The starting design is a 65-residue, three-helix minibinder against the IST1 homolog from Pneumocystis. Every target–binder structure here is a computed model, and every outcome is a prediction drawn from those models, not a measurement.

Target sequence: MSQDVLLNKLKIQIKLCINRLRLVQQKMAAVHKQQQKELVVLLEKNKIENAMIKAENIIREDIKRELLGILELYCDVLLSRCCFLKRGHCHEQIHQAVSTLIYSMPRCEIKEFNKMNEIFRLYFGKEFIQDSIENKHNIVDPKVVEKLRYDALNNDLVENYLQKIMHLYNIGQNDKLNTFNILDSAAFCNEGFEELKKSQDSNPTSTIHSLPVSDDSESHSKSSIYLHNCNKDTSNNISNMDQLWARFERLKQN

Starting design: SDIEELFFNITELFLIQMPSALQDPDRREDLIQFISDFMAVYEDELSDDQFDLLRSMREFLEAAQ

The predicted pose of the binder on its target:
């Protein structure tokens, strides 16, 4: 496989990974919001043991969401530095990004990483992959290693989180109407990772917008009839989507 | 097969991103270009029906411009 073909396949796979990472983070943010509401109810009912268990789970999911944000940033770095991707030795400018993504694959549940890591194996060889999985050379981002540890949270951290929630929602006092809106975005963290992720998600490099890097290969001089119908109104768009969905379902059944 | 999984993944991406692409011209162009790049890279591996579906998805987005 030529280097140009391999590079283009890698870029496609990285963009698919970015899309999946963003989707999972968005779903986790929505689940976090619901879990926090349930936590507040437990605290209002004075069910402290149940609240501590739920708080621990909320904190673990927040750490995982922050991890996924870091992995997305490394995908963006790799796209921006793709000129360093050559078979053989892994260039210093991409080494941490590549090794961090490889290290994360067996430790997180993003299956799109499997295909990306197969391509990394074609670039850098089986031994490089194994060294990165084991973090033999300590190249992997230490923040990623830390967030992937399966260590139990200590009770002090969980209790501090509960106290912040109780203070923020005025549990035990009844001036709580304006507090709920403030907390939706601030969950457990005062570290700035979530805010940094939001800043990097709106990163102007257009990898966040999933902008493909290669040019125009559309050769569709015959599209006029189609386009005229689609430009007319929303009912045409809905009908066309139903047709696309039906065709997709037929292909999925094969 | 690897191509079946990739085809499912890009189709899922289209379905997830299509509502925002209809409302935001920058996101629309990004998605059009990504589908175009995918088609160019995997043309020899996609079946005719898979390729035609991806072309229709791209044309659907282009019509919204």

Binder helix 1 spans two target surfaces, one around Leu16, Asn19 and Leu23, the other a hydrophobic stretch including Met241, Trp245 and Phe248. On helix 2, binder Phe34, Phe38 and Tyr42 gather around target Ile12, while binder Glu45 pairs with target Lys9. Helix 3 lies along target Leu244, Arg247 and Leu251. All changes below are made in the binder, each on the incumbent, the best design so far.

## Candidate 1: position 59

With p.Glu59Lys, the design ranks about the same as the start, which remains the incumbent. Neither side chain at this helix 3 position keeps contact with the target, which probably explains why reversing the charge matters so little.

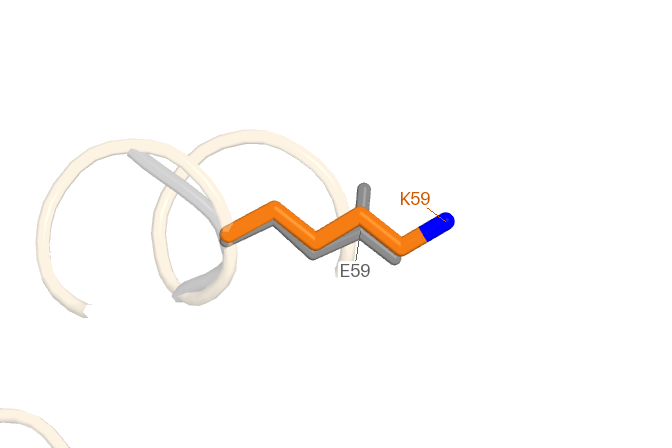
The p.Glu59Lys site, with the old binder laid onto the new pose, shows the old side chain in gray and the new in orange, with no target residue (blue in close-ups) near enough to draw. Each close-up shows one of several predicted models, with close polar atoms joined by dashes; the discussion ignores those that don't recur across predictions.

## Candidate 2: positions 5, 33 and 37

The combination p.Glu5Asp/p.Gln33Glu/p.Asp37Glu ranks better and becomes the incumbent. On helix 2, binder Asp37 only grazes target Ile12, whereas glutamate, one methylene longer, rests against it and forms a salt bridge with target Lys15. Binder position 5 loses a faint contact with target Lys111, and position 33 has no lasting contact either way. The added reach is a plausible contributor, but the pose shifts and no change is tested alone.

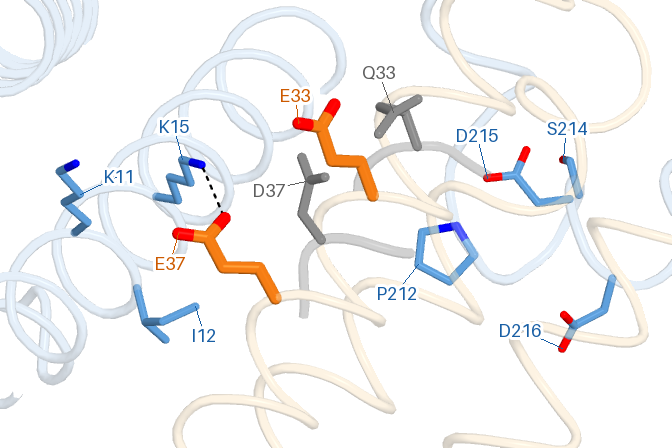
The changes p.Asp37Glu/p.Gln33Glu appear with target residues including Lys11, Ile12 and Lys15.

## Candidate 3: position 8

The change p.Phe8Met leaves the ranking essentially unmoved and is not kept. On helix 1, binder Phe8 lies against target Phe248, Leu251 and Lys252. Methionine, also hydrophobic but more flexible, retains those partners except Leu251.

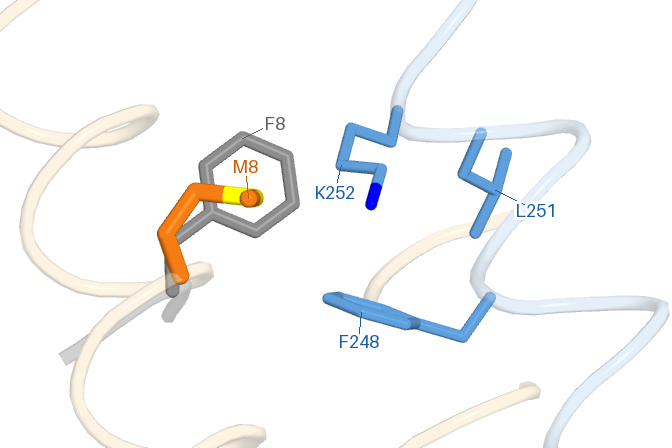
The p.Phe8Met site is shown beside target Phe248, Leu251 and Lys252.

## Candidate 4: positions 15, 41 and 50

Together, p.Leu15Met/p.Val41Gln/p.Gln50Phe rank far worse and are dropped. In the incumbent, binder Leu15 meets target Trp245 and Phe248, binder Val41 sits against target Asn8, Lys9 and Ile12, and binder Gln50 brushes target Leu251. Disturbed hydrophobic packing is a possible cause, but the candidate cannot be placed reliably, so there are no new contacts to compare.

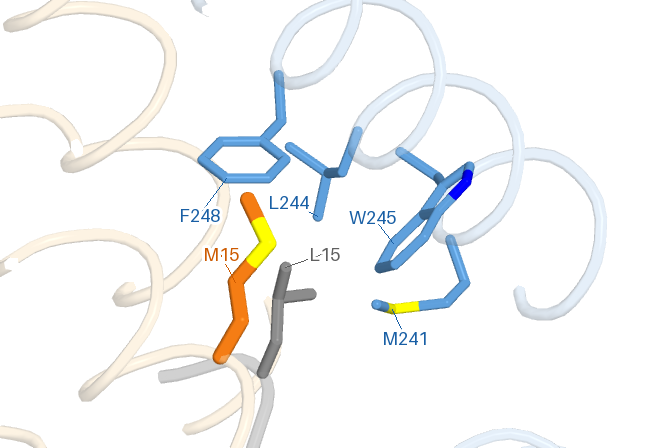
The p.Leu15Met change, laid onto the earlier design's pose, appears with target Met241, Leu244, Trp245 and Phe248.

## Candidate 5: position 53

The p.Leu53Glu candidate ranks about level with the incumbent, which stays. Binder Leu53, on helix 3, nestles among target Leu244, Arg247, Phe248 and Leu251. Glutamate instead meets target Trp245 in a shifted pose, where binder Phe14 gains target Phe248 and binder Thr11 loses it. The rearrangement may compensate for putting a charge in a largely hydrophobic spot.

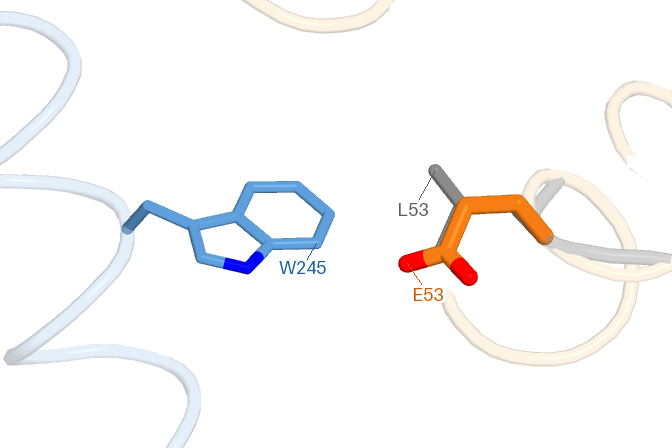
The p.Leu53Glu site is drawn with target Trp245, the old binder laid onto the new pose.

## Candidate 6: positions 19, 37 and 49

With p.Pro19His/p.Glu37Tyr/p.Asp49Tyr, the design ranks far worse, and the incumbent stands. Beforehand, binder Pro19 contacts target Ser219, binder Glu37 engages target Ile12 and Lys15, and binder Asp49 skims target Arg247 and Leu251. The changes replace two acids near basic target residues with bulky rings and remove a proline's backbone constraint. No dependable pose emerges, leaving the cause unresolved.

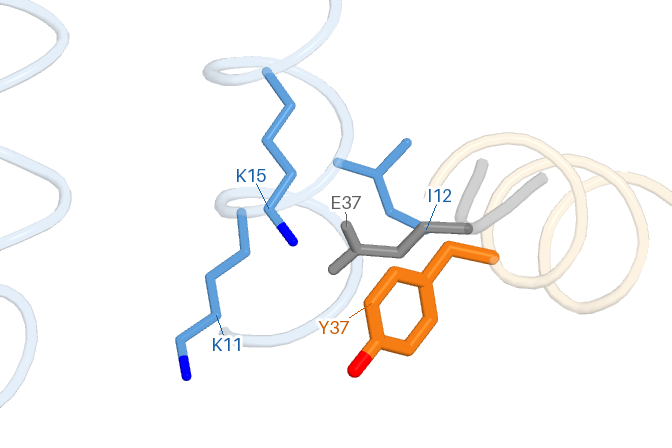
The p.Glu37Tyr change is shown with target Lys11, Ile12 and Lys15.

## Candidate 7: position 8

Introducing p.Phe8Val makes no real difference to the ranking, so phenylalanine stays. The smaller, branched valine still reaches target Phe248 and Lys252 but not Leu251, suggesting that this last contact adds little.

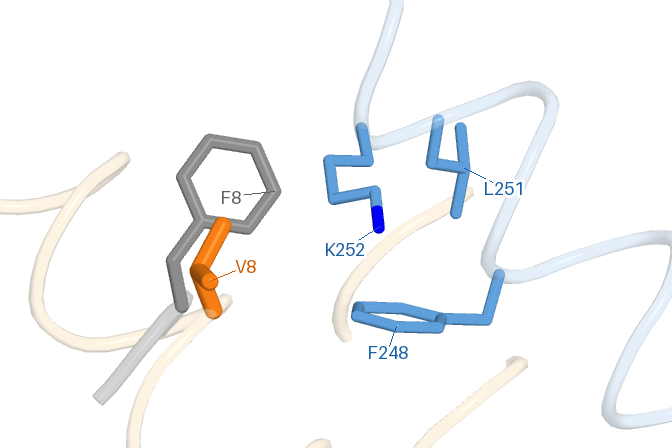
Target Phe248, Leu251 and Lys252 are drawn around p.Phe8Val.

## Candidate 8: positions 22, 45 and 60

The set p.Leu22Tyr/p.Glu45Thr/p.Phe60Arg ranks far worse and is discarded. Binder Thr45 lacks the glutamate's salt bridge to target Lys9, and binder position 22 trades packing on target Tyr226 for a glancing contact with target Glu194. Where binder Phe60 covers target Met241 and Leu244, arginine instead pairs with target Glu72, hydrogen-bonds to the backbone of target Gly69 and touches target Leu73. These contacts belong to a different pose, perhaps because both charge pairing and hydrophobic packing are lost at the original site.

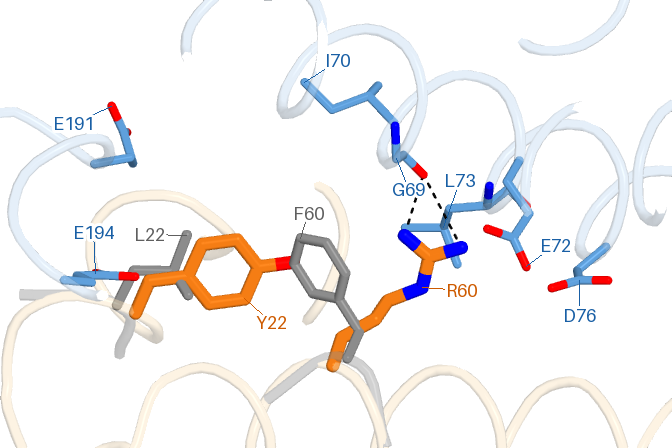
The changes p.Phe60Arg/p.Leu22Tyr appear with target residues including Gly69, Glu72, Leu73 and Glu194, the old binder laid onto the new pose.

## Candidate 9: positions 16, 17 and 37

The candidate carrying p.Ile16Tyr/p.Gln17Asp/p.Glu37Arg ranks far worse and is not adopted. The binder sits differently: its positions 16 and 17 leave target Leu23 and Asn19 for target Asn237. Binder Arg37 lies on target Trp245 and Phe248, pairing with target Glu249 but approaching the like charge of target Lys252. Repulsion from target Lys15 could disfavor arginine in the original pose, although the other changes may matter as much.

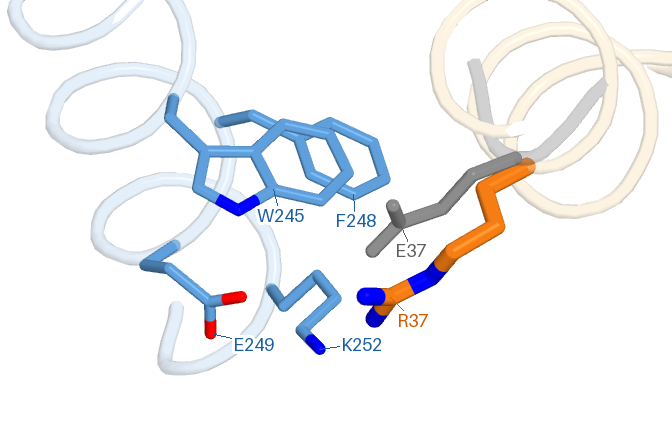
The p.Glu37Arg site is shown with target Trp245, Phe248, Glu249 and Lys252, the old binder laid onto the new pose.

## Candidate 10: position 8

With p.Phe8Ala, the ranking is about unchanged and the incumbent remains. Alanine is too short to maintain the ring's contacts with target Phe248, Leu251 and Lys252. Since methionine and valine are tolerated too, binder position 8 appears to contribute little, however well packed its phenylalanine looks.

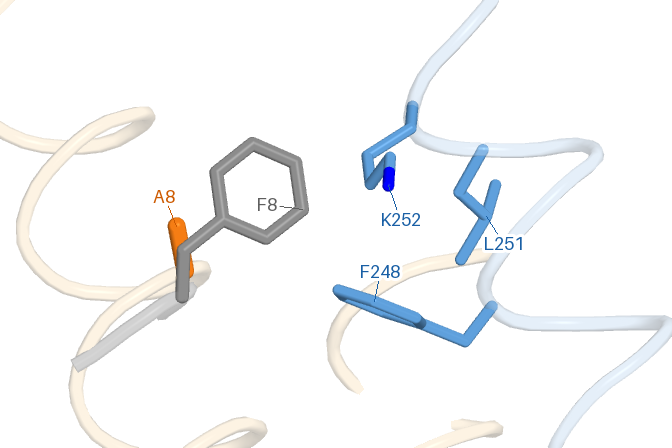
The p.Phe8Ala change appears alongside target Phe248, Leu251 and Lys252.

## Candidate 11: position 37

The change p.Glu37Phe ranks roughly even with the incumbent and is not carried forward. The salt bridge to target Lys15 disappears, while the ring keeps target Ile12 and adds target Asn8 and Lys11. Broader packing may offset the lost charge pair, so the salt bridge seems replaceable.

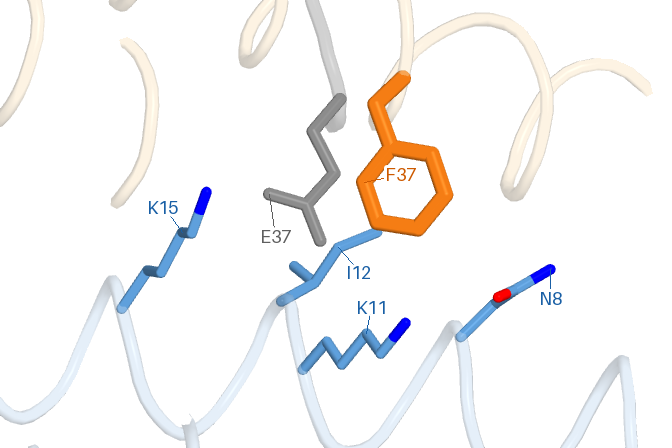
The p.Glu37Phe site is drawn with target Asn8, Lys11, Ile12 and Lys15.

## Candidate 12: positions 17, 18 and 41

Combined, p.Gln17Tyr/p.Met18Trp/p.Val41Trp rank far worse and are set aside. Binder position 17 switches its hydrogen bond from target Asn19 to Gln26, while binder Trp18 keeps the contact with target Met241. Binder Trp41 exchanges target Lys9 for Val5, and nearby binder Phe38 loses target Ile12. Three larger aromatic side chains may crowd the interface, but their separate effects are unknown.

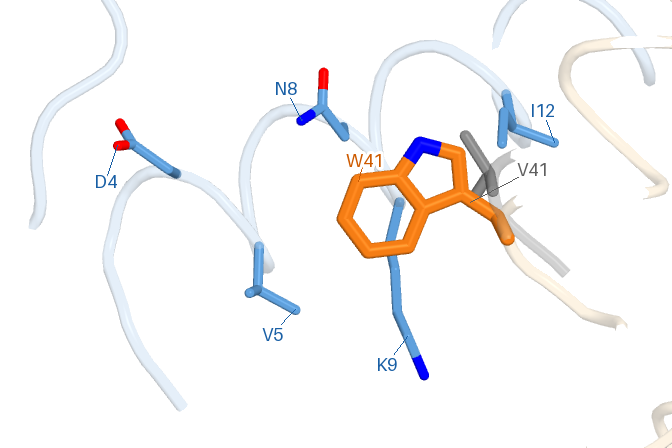
The p.Val41Trp change is shown with target Asp4, Val5, Asn8, Lys9 and Ile12.

## Candidate 13: position 11

The p.Thr11Tyr candidate ranks much like the incumbent, so threonine stays. On helix 1, tyrosine keeps the contact with target Phe248 and extends to target Trp245, while binder Phe8 loses target Lys252. The extra aromatic packing brings no evident net benefit.

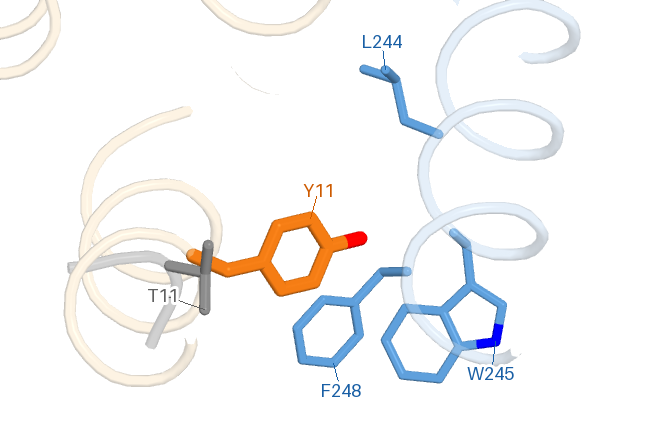
Target Leu244, Trp245 and Phe248 are drawn beside p.Thr11Tyr.

## Candidate 14: position 34

With p.Phe34Leu, the design ranks better and becomes the incumbent. On helix 2, phenylalanine contacts target Ile12, Lys15 and Leu16, whereas leucine settles against target Leu16 and Asn19. The pose shifts, bringing binder Ile10 onto target Leu16 and Glu112. Binder Glu12 gives up its salt bridge with target Arg20 and meets target Trp245. A smaller side chain that is still hydrophobic may let the helices seat more comfortably.

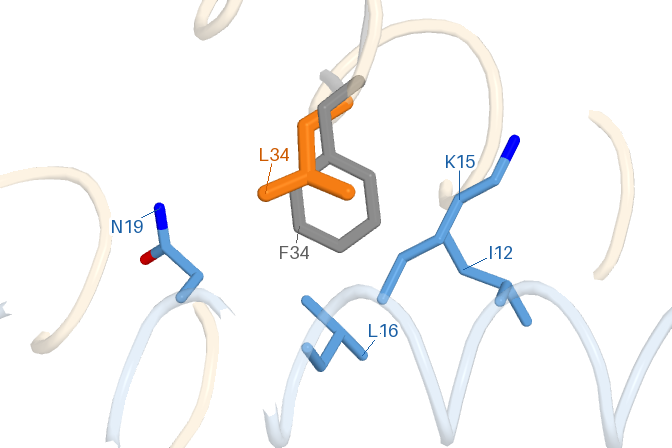
The p.Phe34Leu site appears with target Ile12, Lys15, Leu16 and Asn19.

## Candidate 15: position 10

The change p.Ile10Gln ranks better and is kept. Like isoleucine, glutamine at this helix 1 position rests against target Leu16 and Glu112, but it also hydrogen-bonds to that glutamate. It probably suits this mixed surface by offering methylenes to the leucine and an amide to the carboxylate. Elsewhere, binder Leu13 gains target Leu23 and binder Leu6 loses target Lys115.

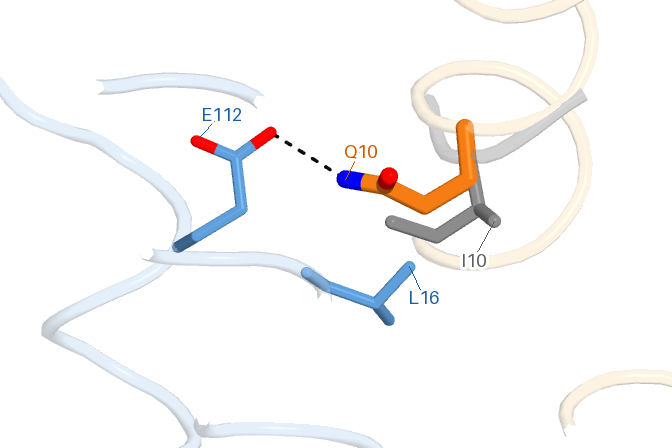
The p.Ile10Gln change is shown with target Leu16 and Glu112.

## The resulting design

The best design overall is candidate 15, carrying p.Glu5Asp/p.Ile10Gln/p.Gln33Glu/p.Phe34Leu/p.Asp37Glu. It ranks far better than the start, and its interface is predicted with confidence.

Final sequence: SDIEDLFFNQTELFLIQMPSALQDPDRREDLIELISEFMAVYEDELSDDQFDLLRSMREFLEAAQ

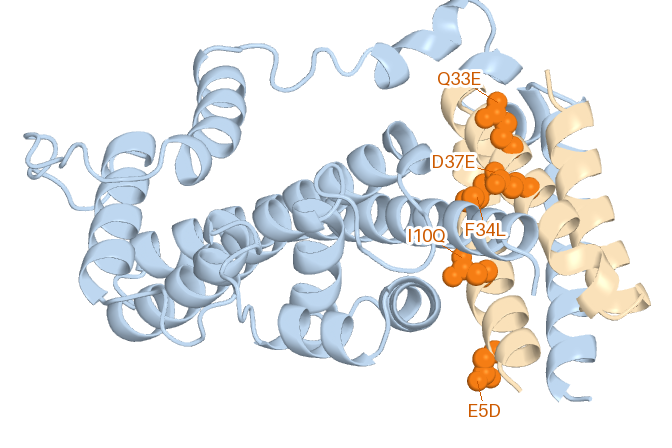
The whole final complex shows the target in pale blue and the binder in pale orange, with side chains that differ from the start as orange spheres.

The predictions favor a binder that spans both the target's Ile12–Leu23 surface and its Met241–Leu251 stretch. The clearest preferences are leucine over phenylalanine at binder position 34 and, in that setting, glutamine at binder position 10 to hydrogen-bond with target Glu112. At binder position 37, glutamate and phenylalanine both reach target Ile12 and serve about equally.

Binder Leu15, Met18, Phe38, Val41 and Phe60 supply hydrophobic packing, while binder Gln17 and Glu45 provide polar partners for target Asn19 and Lys9, though none is tested alone. Binder positions 8, 11, 53 and 59 tolerate the changes tried without gain. On the evidence of combined changes only, the predictions favor avoiding several new bulky rings at once, a positive charge facing target Lys15, and the joint loss of binder Glu45 and Phe60.